# Antibody contacts on a PqqD family chaperone

The target is a PqqD family peptide modification chaperone, or possibly one domain of it. The site spans a helical stretch with its flanking loops, a neighbouring strand and a helix near the C-terminus.

Target sequence: MMKNDRNVLEMIPVRNEKILWEVKEDKVLLTINRDRTFDRLMNKLFKTPLKTTVELEEFGSFVWQKCDGTNTIGDLSNLLEENFGEKAHPVLERLLIYMKSLRENNFIHLK

Starting antibody Fv: VH: EVKLLESGPGLVAPSESLSITCTISGFSLTDYLVSWIRQPPGKGLEWLGVISHKGGTAFNSLFKSRLSITRDNSKSQVFLEMDSLQTDDTAMYYCAKLADPPNMGYWGQGTSVTVSS VL: EIVMTQSPKFMSTSIGDRVNITCKATQNVRRGLTWYQQKPGQSPQALIFLASLPNTGVPARFTGSGSGTDFTLTINNVKSEDLADYFCLQVGGDQLTFGSGTKLEIK

This is the structural model for those sequences.
Amino acid sequence: MMKNDRNVLEMIPVRNEKILWEVKEDKVLLTINRDRTFDRLMNKLFKTPLKTTVELEEFGSFVWQKCDGTNTIGDLSNLLEENFGEKAHPVLERLLIYMKSLRENNFIHLK
Amino acid sequence: EVKLLESGPGLVAPSESLSITCTISGFSLTDYLVSWIRQPPGKGLEWLGVISHKGGTAFNSLFKSRLSITRDNSKSQVFLEMDSLQTDDTAMYYCAKLADPPNMGYWGQGTSVTVSS
Amino acid sequence: EIVMTQSPKFMSTSIGDRVNITCKATQNVRRGLTWYQQKPGQSPQALIFLASLPNTGVPARFTGSGSGTDFTLTINNVKSEDLADYFCLQVGGDQLTFGSGTKLEIK
């Protein structure tokens, strides 16, 4: 959560470098660490690799790929409008909620 | 296109066994898990168990002694077996694709099972 | 076993309102919580996973928040098609456990 008076549109989301990712069938797949203490069923069934895969949906996949440290949130809003048109609406509100979700999951940080 | 379809007996007498088949298309059982869930009439959802892509299983401890989950990869089918049914086992029974980390994004339409004399 | 306490059991709301539905877990599940919508006569459909990430096709007005033991699903600008039962599911324990459900009615 941002607590200063800085204009949020000027903030720059940056992917967490510890998270490997790839694009598969137009969706981003993130590779993240499995939490052995809080993922007990899956650890039992798989006899645990330390990592698991998160698939992002279409909107999130586009946003993730643009969180490379070169786009402000304002830039991302414009890119979303250009790429999705009405499907992204309401663009800025949706983007800000998604940014919060990614940050809460430690997938990105804001600079 | 991911699809799951449950097929079951509809009506089962008390103390008898239930067998439900989940037929799958649009994804491989060698890549994803299949979870079983039921919903008694007018009530909430109850997770029953899961079979992994490697054939391992886990069950809700309340039902574990009565449940078996198996699969046939060549037919793209998963099977739920439940023994010793009673009237409170009456429910809609669903299969669902379970991702890892756990997320059931695709559910079958369900099959209704009534346990009655 | 992790018990999920969901509230409210019932909620009546108007189109355009904002609705909050909560789930509390008896043990820390970190972000291992998913949310489901079940419209009348239909199978459940996934809304949110990892507490706050939307599944494919989920309208932006559905958001999830929280971590640990306290979780909230928020529906902004409620629409008539949001008439449904809503369930949380914890996925951090040895078993998967659904919350008891919330019936959302639209006036």
């Amino acid at each position: 959560m941002m607590k200063n008076d800085r204009n949020v549109l000027e903030m720059i989301p940056v992917r967490n470098e510890k998270i490997l990712w790839e694009v598969k069938e137009d969706k981003v797949l993130l590779t993240i660490n499995r939490d052995r203490t809080f993922d007990r069923l899956m650890n039992k069934l798989f006899k645990t690799p330390l990592k698991t895969t998160v698939e992002l949906e279409e909107f999130g996949s586009f946003v993730w790929q643009k969180c490379d440290g070169t786009n402000t949130i304002g830039d991302l809003s414009n890119l979303l409008e250009e790429n999705f048109g009405e499907k992204a609406h309401p663009v800025l509100e949706r983007l800000l909620i998604y940014m919060k979700s990614l940050r809460e999951n430690n997938f990105i940080h804001l600079k | 296109e991911v699809k799951l379809l449950e097929s079951g007996p509809g009506l089962v007498a008390p103390s008898e066994s239930l067998s439900i088949t989940c037929t799958i298309s649009g994804f491989s059982l060698t890549d994803y898990l299949v979870s079983w869930i039921r919903q008694p009439p007018g009530k909430g959802l109850e997770w029953l168990g899961v079979i992994s892509h490697k054939g391992g299983t886990a069950f809700n401890s309340l039902f574990k002694s009565r449940l078996s989950i198996t699969r046939d990869n060549s037919k793209s089918q998963v099977f739920l077996e439940m023994d010793s049914l009673q009237t409170d086992d009456t429910a809609m029974y669903y299969c669902a694709k379970l991702a890892d980390p756990p997320n059931m994004g695709y559910w079958g339409q369900g099959t209704s099972v009534t346990v009655s004399s | 076993e992790i018990v999920m306490t969901q509230s409210p059991k019932f909620m009546s709301t108007s189109i355009g309102d904002r609705v909050n539905i909560t789930c509390k877990a008896t043990q820390n599940v970190r972000r291992g919580l998913t949310w489901y919508q079940q419209k009348p006569g239909q199978s459940p459909q996934a809304l949110i996973f990892l507490a706050s990430l939307p599944n494919t096709g989920v309208p932006a007005r559905f958001t999830g928040s929280g971590s640990g033991t306290d979780f909230t699903l928020t529906i902004n600008n409620v629409k008539s098609e949001d008439l449904a039962d809503y369930f949380c599911l914890q996925v951090g324990g040895d078993q998967l456990t659904f919350g008891s459900g919330t019936k959302l009615e639209i006036k």

Numbering is sequential along each chain rather than by an antibody scheme. Binder residues are marked heavy or light, and unmarked residues belong to the target. All structures and outcomes here are computed, not measured. The starting Fv is the first lead, and each design is made from the current lead and compared with it.

## Around target V54

The light F49H/L96S swaps are predicted to reduce affinity. Light F49 lies against V54 and light L96 against L41, but the variant cannot be placed reliably. Both replacements are more polar and probably suit these nonpolar partners less well.

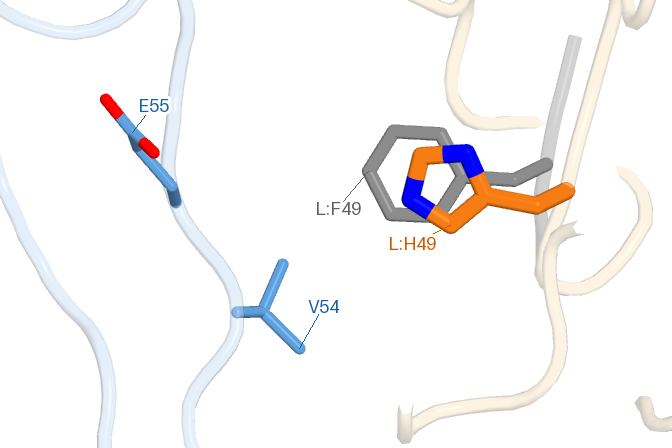
Light F49H near target V54 and E55, with the old side chain gray, the new one orange and target residues blue. Dashes in these pictures mark polar contacts in a single prediction; the text counts only contacts that most of the models share.

Following heavy P101R with light F49L, the binder is expected to bind far less tightly. Both original residues contact V54, and heavy P101 also meets T52. No dependable pose emerges, so a long, charged arginine and a lost aromatic ring are both possible causes.

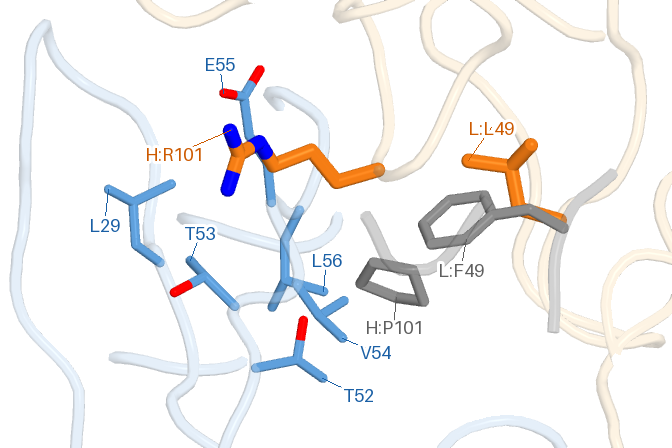
Heavy P101R and light F49L near target T52 to L56, with the variant laid onto the earlier pose.

## The heavy-chain loops and their light-chain neighbours

Heavy A58V/D100N/G105D with light G32N outperforms the starting Fv in prediction and becomes the lead. Heavy V58 rests against L41, K44 and L45, which alanine at most grazed, and light N32 adds a hydrogen bond to the F38 backbone. Heavy N100 gives up the aspartate's salt bridge with R34 and its hydrogen bonding to T52, but also removes a negative charge near D39. Heavy 105 has no steady contact in either form. Better filling, the new bond and relieved repulsion may each contribute.

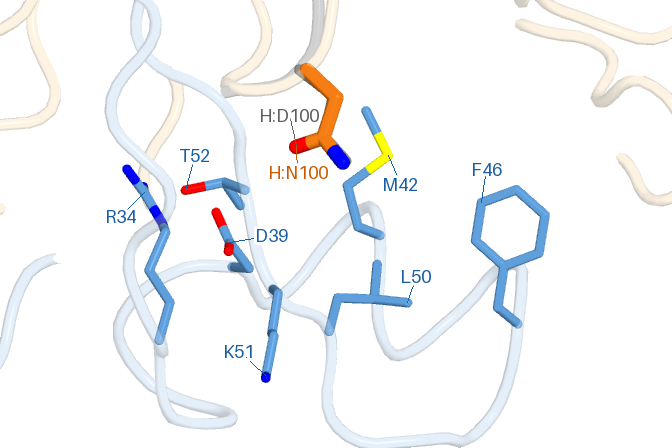
Heavy D100N among target R34, D39, M42, F46 and T52.

As for heavy H53L with light N32Q/P54A/G93T, modelled binding ends up far worse, and the pose is uncertain. In the lead, heavy H53 touches F46, light P54 meets E57 and Y98, and light N32 and G93 bond to the backbones of F38 and L41. Too much changes to single out a cause.

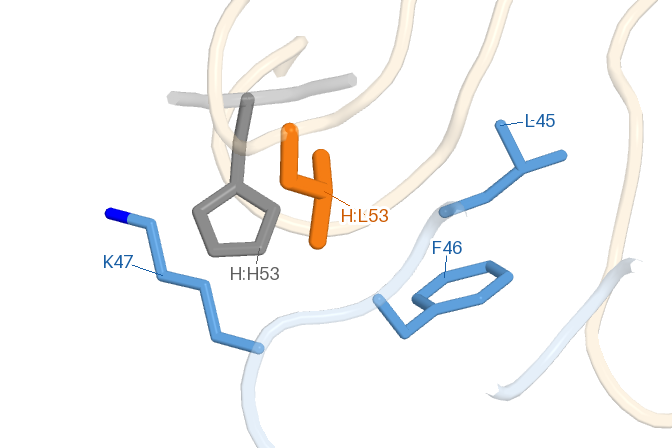
Heavy H53L beside target L45, F46 and K47.

The heavy N100S and light Q95E swaps enhance predicted affinity and are carried forward. Where asparagine rested against M42 and T52, heavy S100 hydrogen-bonds to T52. Its small hydroxyl group plausibly restores polar pairing without returning a charge near D39. Light 95 has no steady contact before or after, though an indirect effect remains possible.

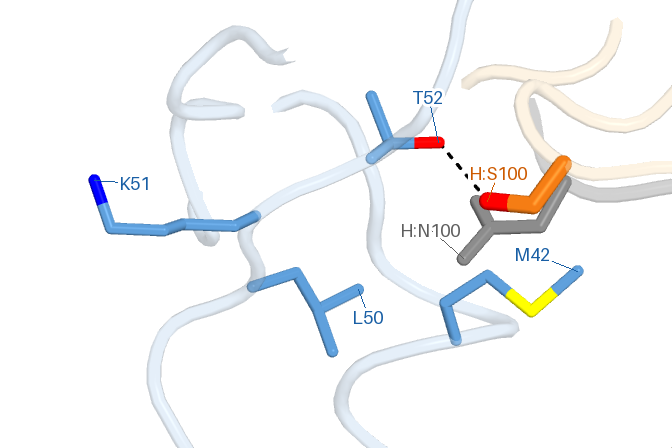
Heavy N100S near target M42, L50, K51 and T52.

Following heavy D31S with light L53I/V91S/D94E, binding is expected to be far weaker, and no reliable complex is obtained. In the lead, light L53 touches Y98 and light D94 forms a salt bridge with R40, while light V91 only brushes F38 and D39 and heavy D31 has no steady contact. Altered branching or a longer acid might upset a close fit.

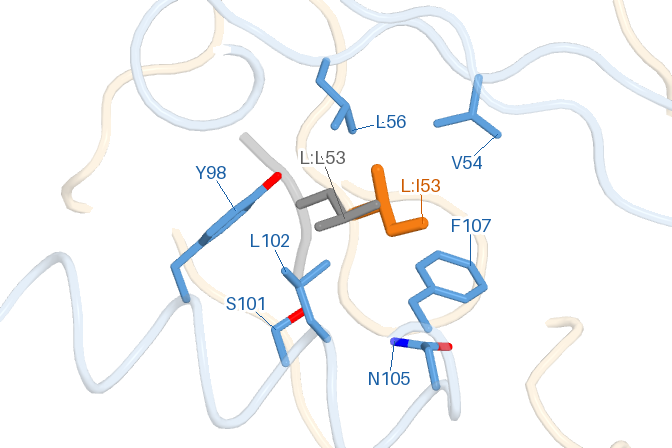
Light L53I near target Y98, S101 and L102.

Heavy L98F/S100Y with light R31T/S52N falls far below the current lead in prediction, without a trustworthy pose. Aromatic rings may crowd heavy 98 and 100, which face M42 and T52. Threonine cannot reproduce the salt bridge from light R31 to E104, and the swaps also put at risk its hydrogen bond to N105 and that of light S52 to S101.

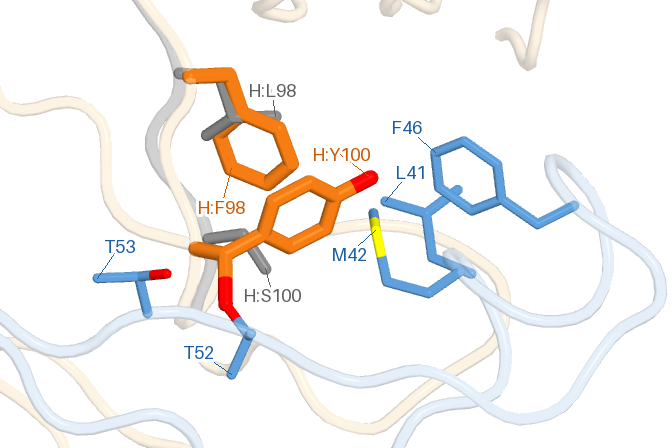
Heavy S100Y and L98F near target L41, M42, F46, T52 and T53.

## The hydrophobic patch and the light-chain loops

As for heavy V58A/A99G with light S52N/G93L, predicted binding ends up worse. Heavy A58 only skims L41, K44 and L45, and heavy W47 loses its contact with L41. Heavy 99 stays marginal at M42, and light L93 keeps the backbone bond to L41. Light N52 even adds hydrogen bonds to E104 and N105, which suggests that extra polar contacts do not make up for looser hydrophobic packing here.

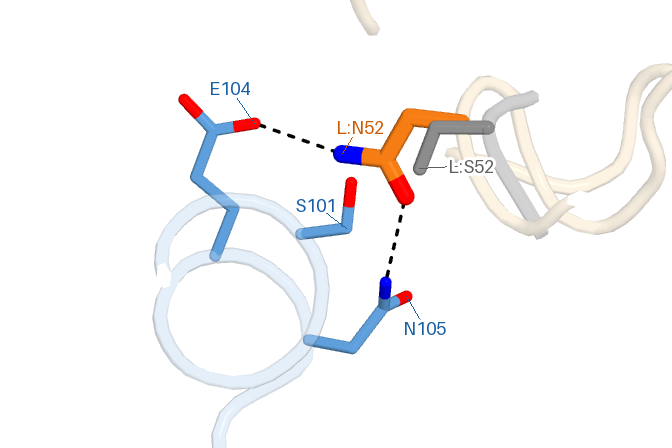
Light S52N beside target S101, E104 and N105.

The heavy L33I and light R30W swaps are predicted to reduce affinity sharply. Heavy I33 retains M42 and F46 and adds L45. Light W30 still meets F38 but lacks the arginine's salt bridge with D35. Heavy W47, light N28 and light L50 also lose their contacts with L41, F38 and V54, respectively, so the cost may extend beyond the missing charge.

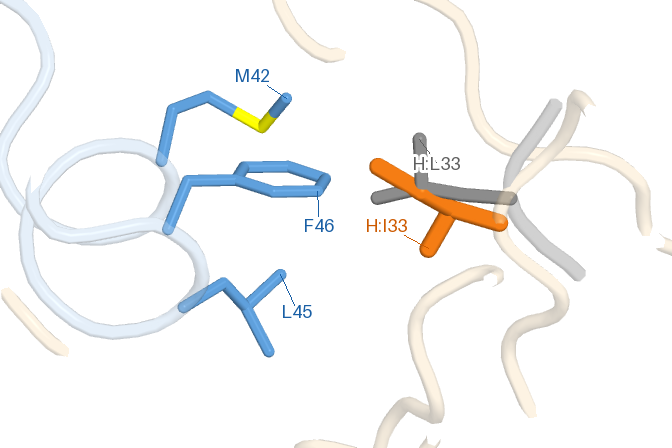
Heavy L33I against target M42, L45 and F46.

Following light L50Q/G93Y, the binder is expected to bind far less tightly, and its placement is unresolved. Glutamine puts a polar group where leucine met V54, and tyrosine adds bulk where glycine bonded to the L41 backbone. Either could be responsible.

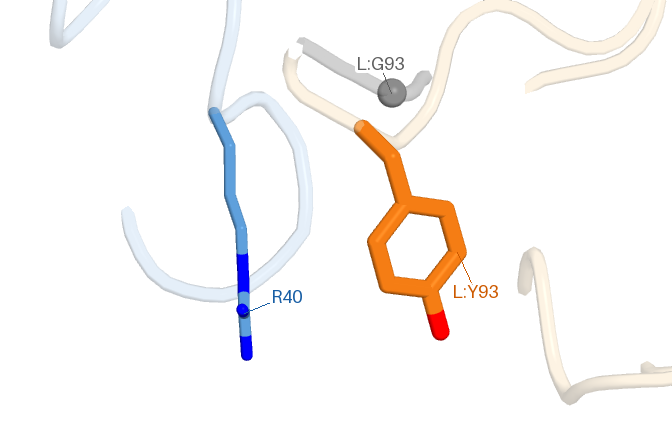
Light G93Y near target R40.

Light L50W/G93Q greatly underperforms the current lead in prediction. Light W50 trades V54 for I32, T52, N105 and F107, while light Q93 touches R40 and keeps the backbone bond to L41. However, the bonds from light N32 and G92 to the backbones of F38 and R40 disappear, as does the heavy W47 contact with L41. The added bulk seems to unseat neighbouring residues.

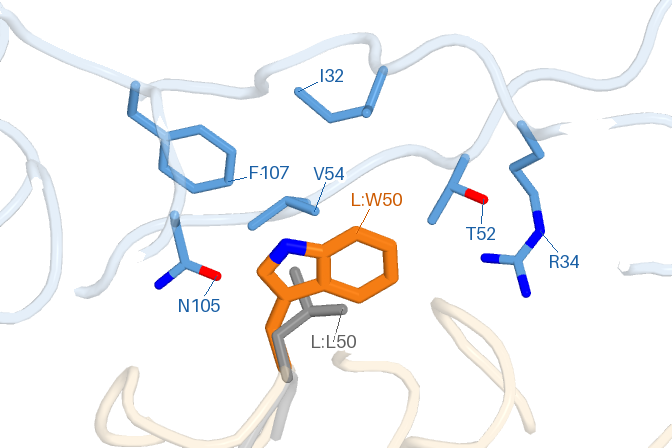
Light L50W among target I32, R34, T52, V54, N105 and F107.

As for light R31V/S52D, computed binding ends up far worse, with no settled pose. Valine cannot pair with E104 or N105 as arginine does, and aspartate replaces the serine bonded to S101. Removing a positive charge and adding a negative one near E104 is plausibly unfavorable.

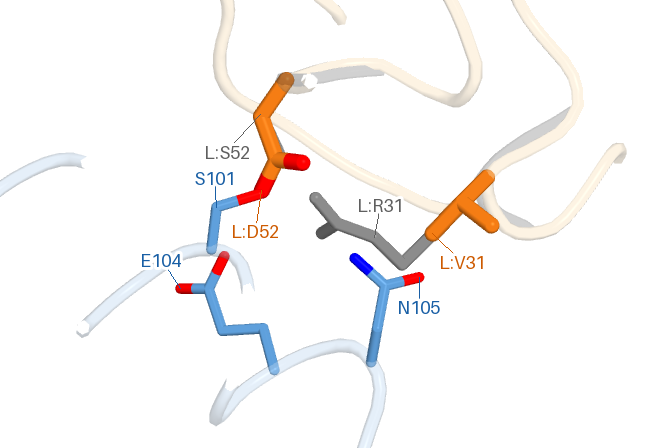
Light R31V and S52D near target S101, E104 and N105, with the variant laid onto the earlier pose.

## The tip of CDR-H3

The heavy P101N and light D94Y swaps greatly reduce predicted affinity, and the pose shifts. Heavy N101 exchanges T52 for E55 while still touching V54, and light Y94 meets T37 and L41 instead of pairing with R40. New contacts form, but heavy L33, W47 and H53 lose M42, L41 and F46, respectively. The lost salt bridge may have helped to hold the original orientation.

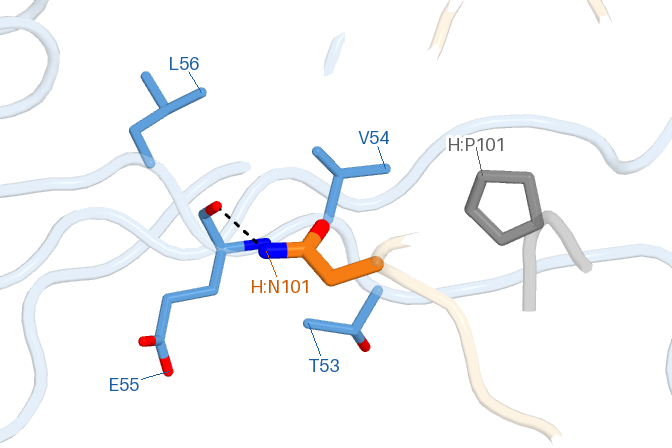
Heavy P101N near target T53, V54, E55 and L56, with the old binder laid onto the new pose.

Following heavy P102F with light N32M, binding is expected to be much weaker. Heavy F102 reaches beyond M42 to R34 and D39, but light M32 loses the asparagine's hydrogen bonds to R34 and the F38 backbone. Heavy W47 also leaves L41, and light G92 loses its backbone bond to R40. Nonpolar bulk appears poorly matched to this polar corner.

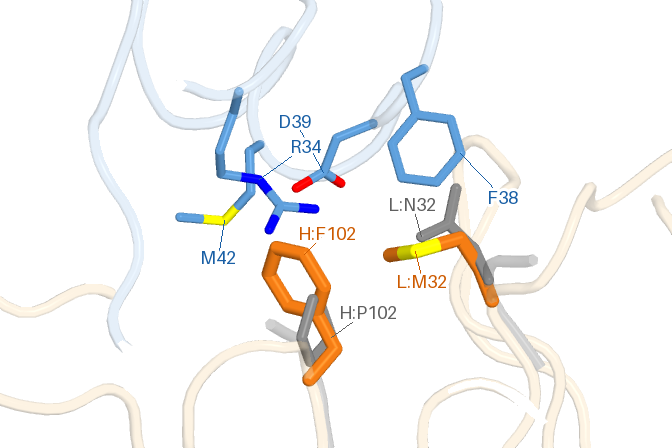
Heavy P102F and light N32M near target R34, F38, D39 and M42.

Heavy P101T with light N55M outperforms the current lead in prediction and replaces it. Heavy T101 keeps T52, gives up V54 and forms a backbone hydrogen bond to R34, while heavy S100 gains a bond to the T53 backbone. Light 55 only grazes E57 in either form. The contacts point toward threonine, although the swaps are not separated. Removing proline alone seems insufficient, since the designs with arginine or asparagine here fare poorly.

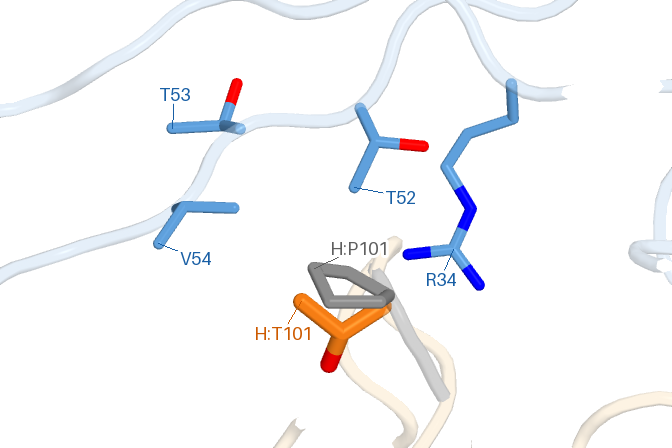
Heavy P101T near target R34, T52, T53 and V54.

## The complete interface

The best design carries heavy A58V/D100S/P101T/G105D and light G32N/N55M/Q95E. Its predicted binding is far better than that of the starting Fv, and its interface is modelled with confidence.

Final antibody Fv: VH: EVKLLESGPGLVAPSESLSITCTISGFSLTDYLVSWIRQPPGKGLEWLGVISHKGGTVFNSLFKSRLSITRDNSKSQVFLEMDSLQTDDTAMYYCAKLASTPNMDYWGQGTSVTVSS VL: EIVMTQSPKFMSTSIGDRVNITCKATQNVRRNLTWYQQKPGQSPQALIFLASLPMTGVPARFTGSGSGTDFTLTINNVKSEDLADYFCLQVGGDELTFGSGTKLEIK

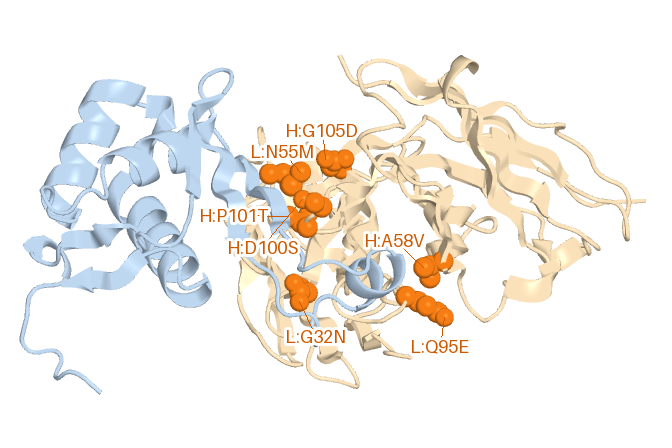
The final complex, with the target pale blue, the binder pale orange and side chains that differ from the start as orange spheres.

## What the target wants from a binder

The predictions favor close hydrophobic cover of L41, M42, L45 and F46, supplied by heavy L33, W47, V50, H53, V58 and P102 and light L96. Light F49 and L50 similarly cover V54, and light L53 and P54 cover Y98. Along the T52 strand, small hydroxyl-bearing residues at heavy 100 and 101 fare best.

Around this core, the favored designs match the target's charges, with light R30 at D35, light R31 at E104 and light D94 at R40. They also keep asparagine at light 32, serine at light 52 and glycine at light 92 and 93 for hydrogen bonding.

The predictions argue against losing those salt bridges, making the nonpolar contacts polar, or adding bulk at heavy 100 to 102 and light 50 and 93. Because every design combines swaps, these preferences are inferred from patterns rather than established one residue at a time.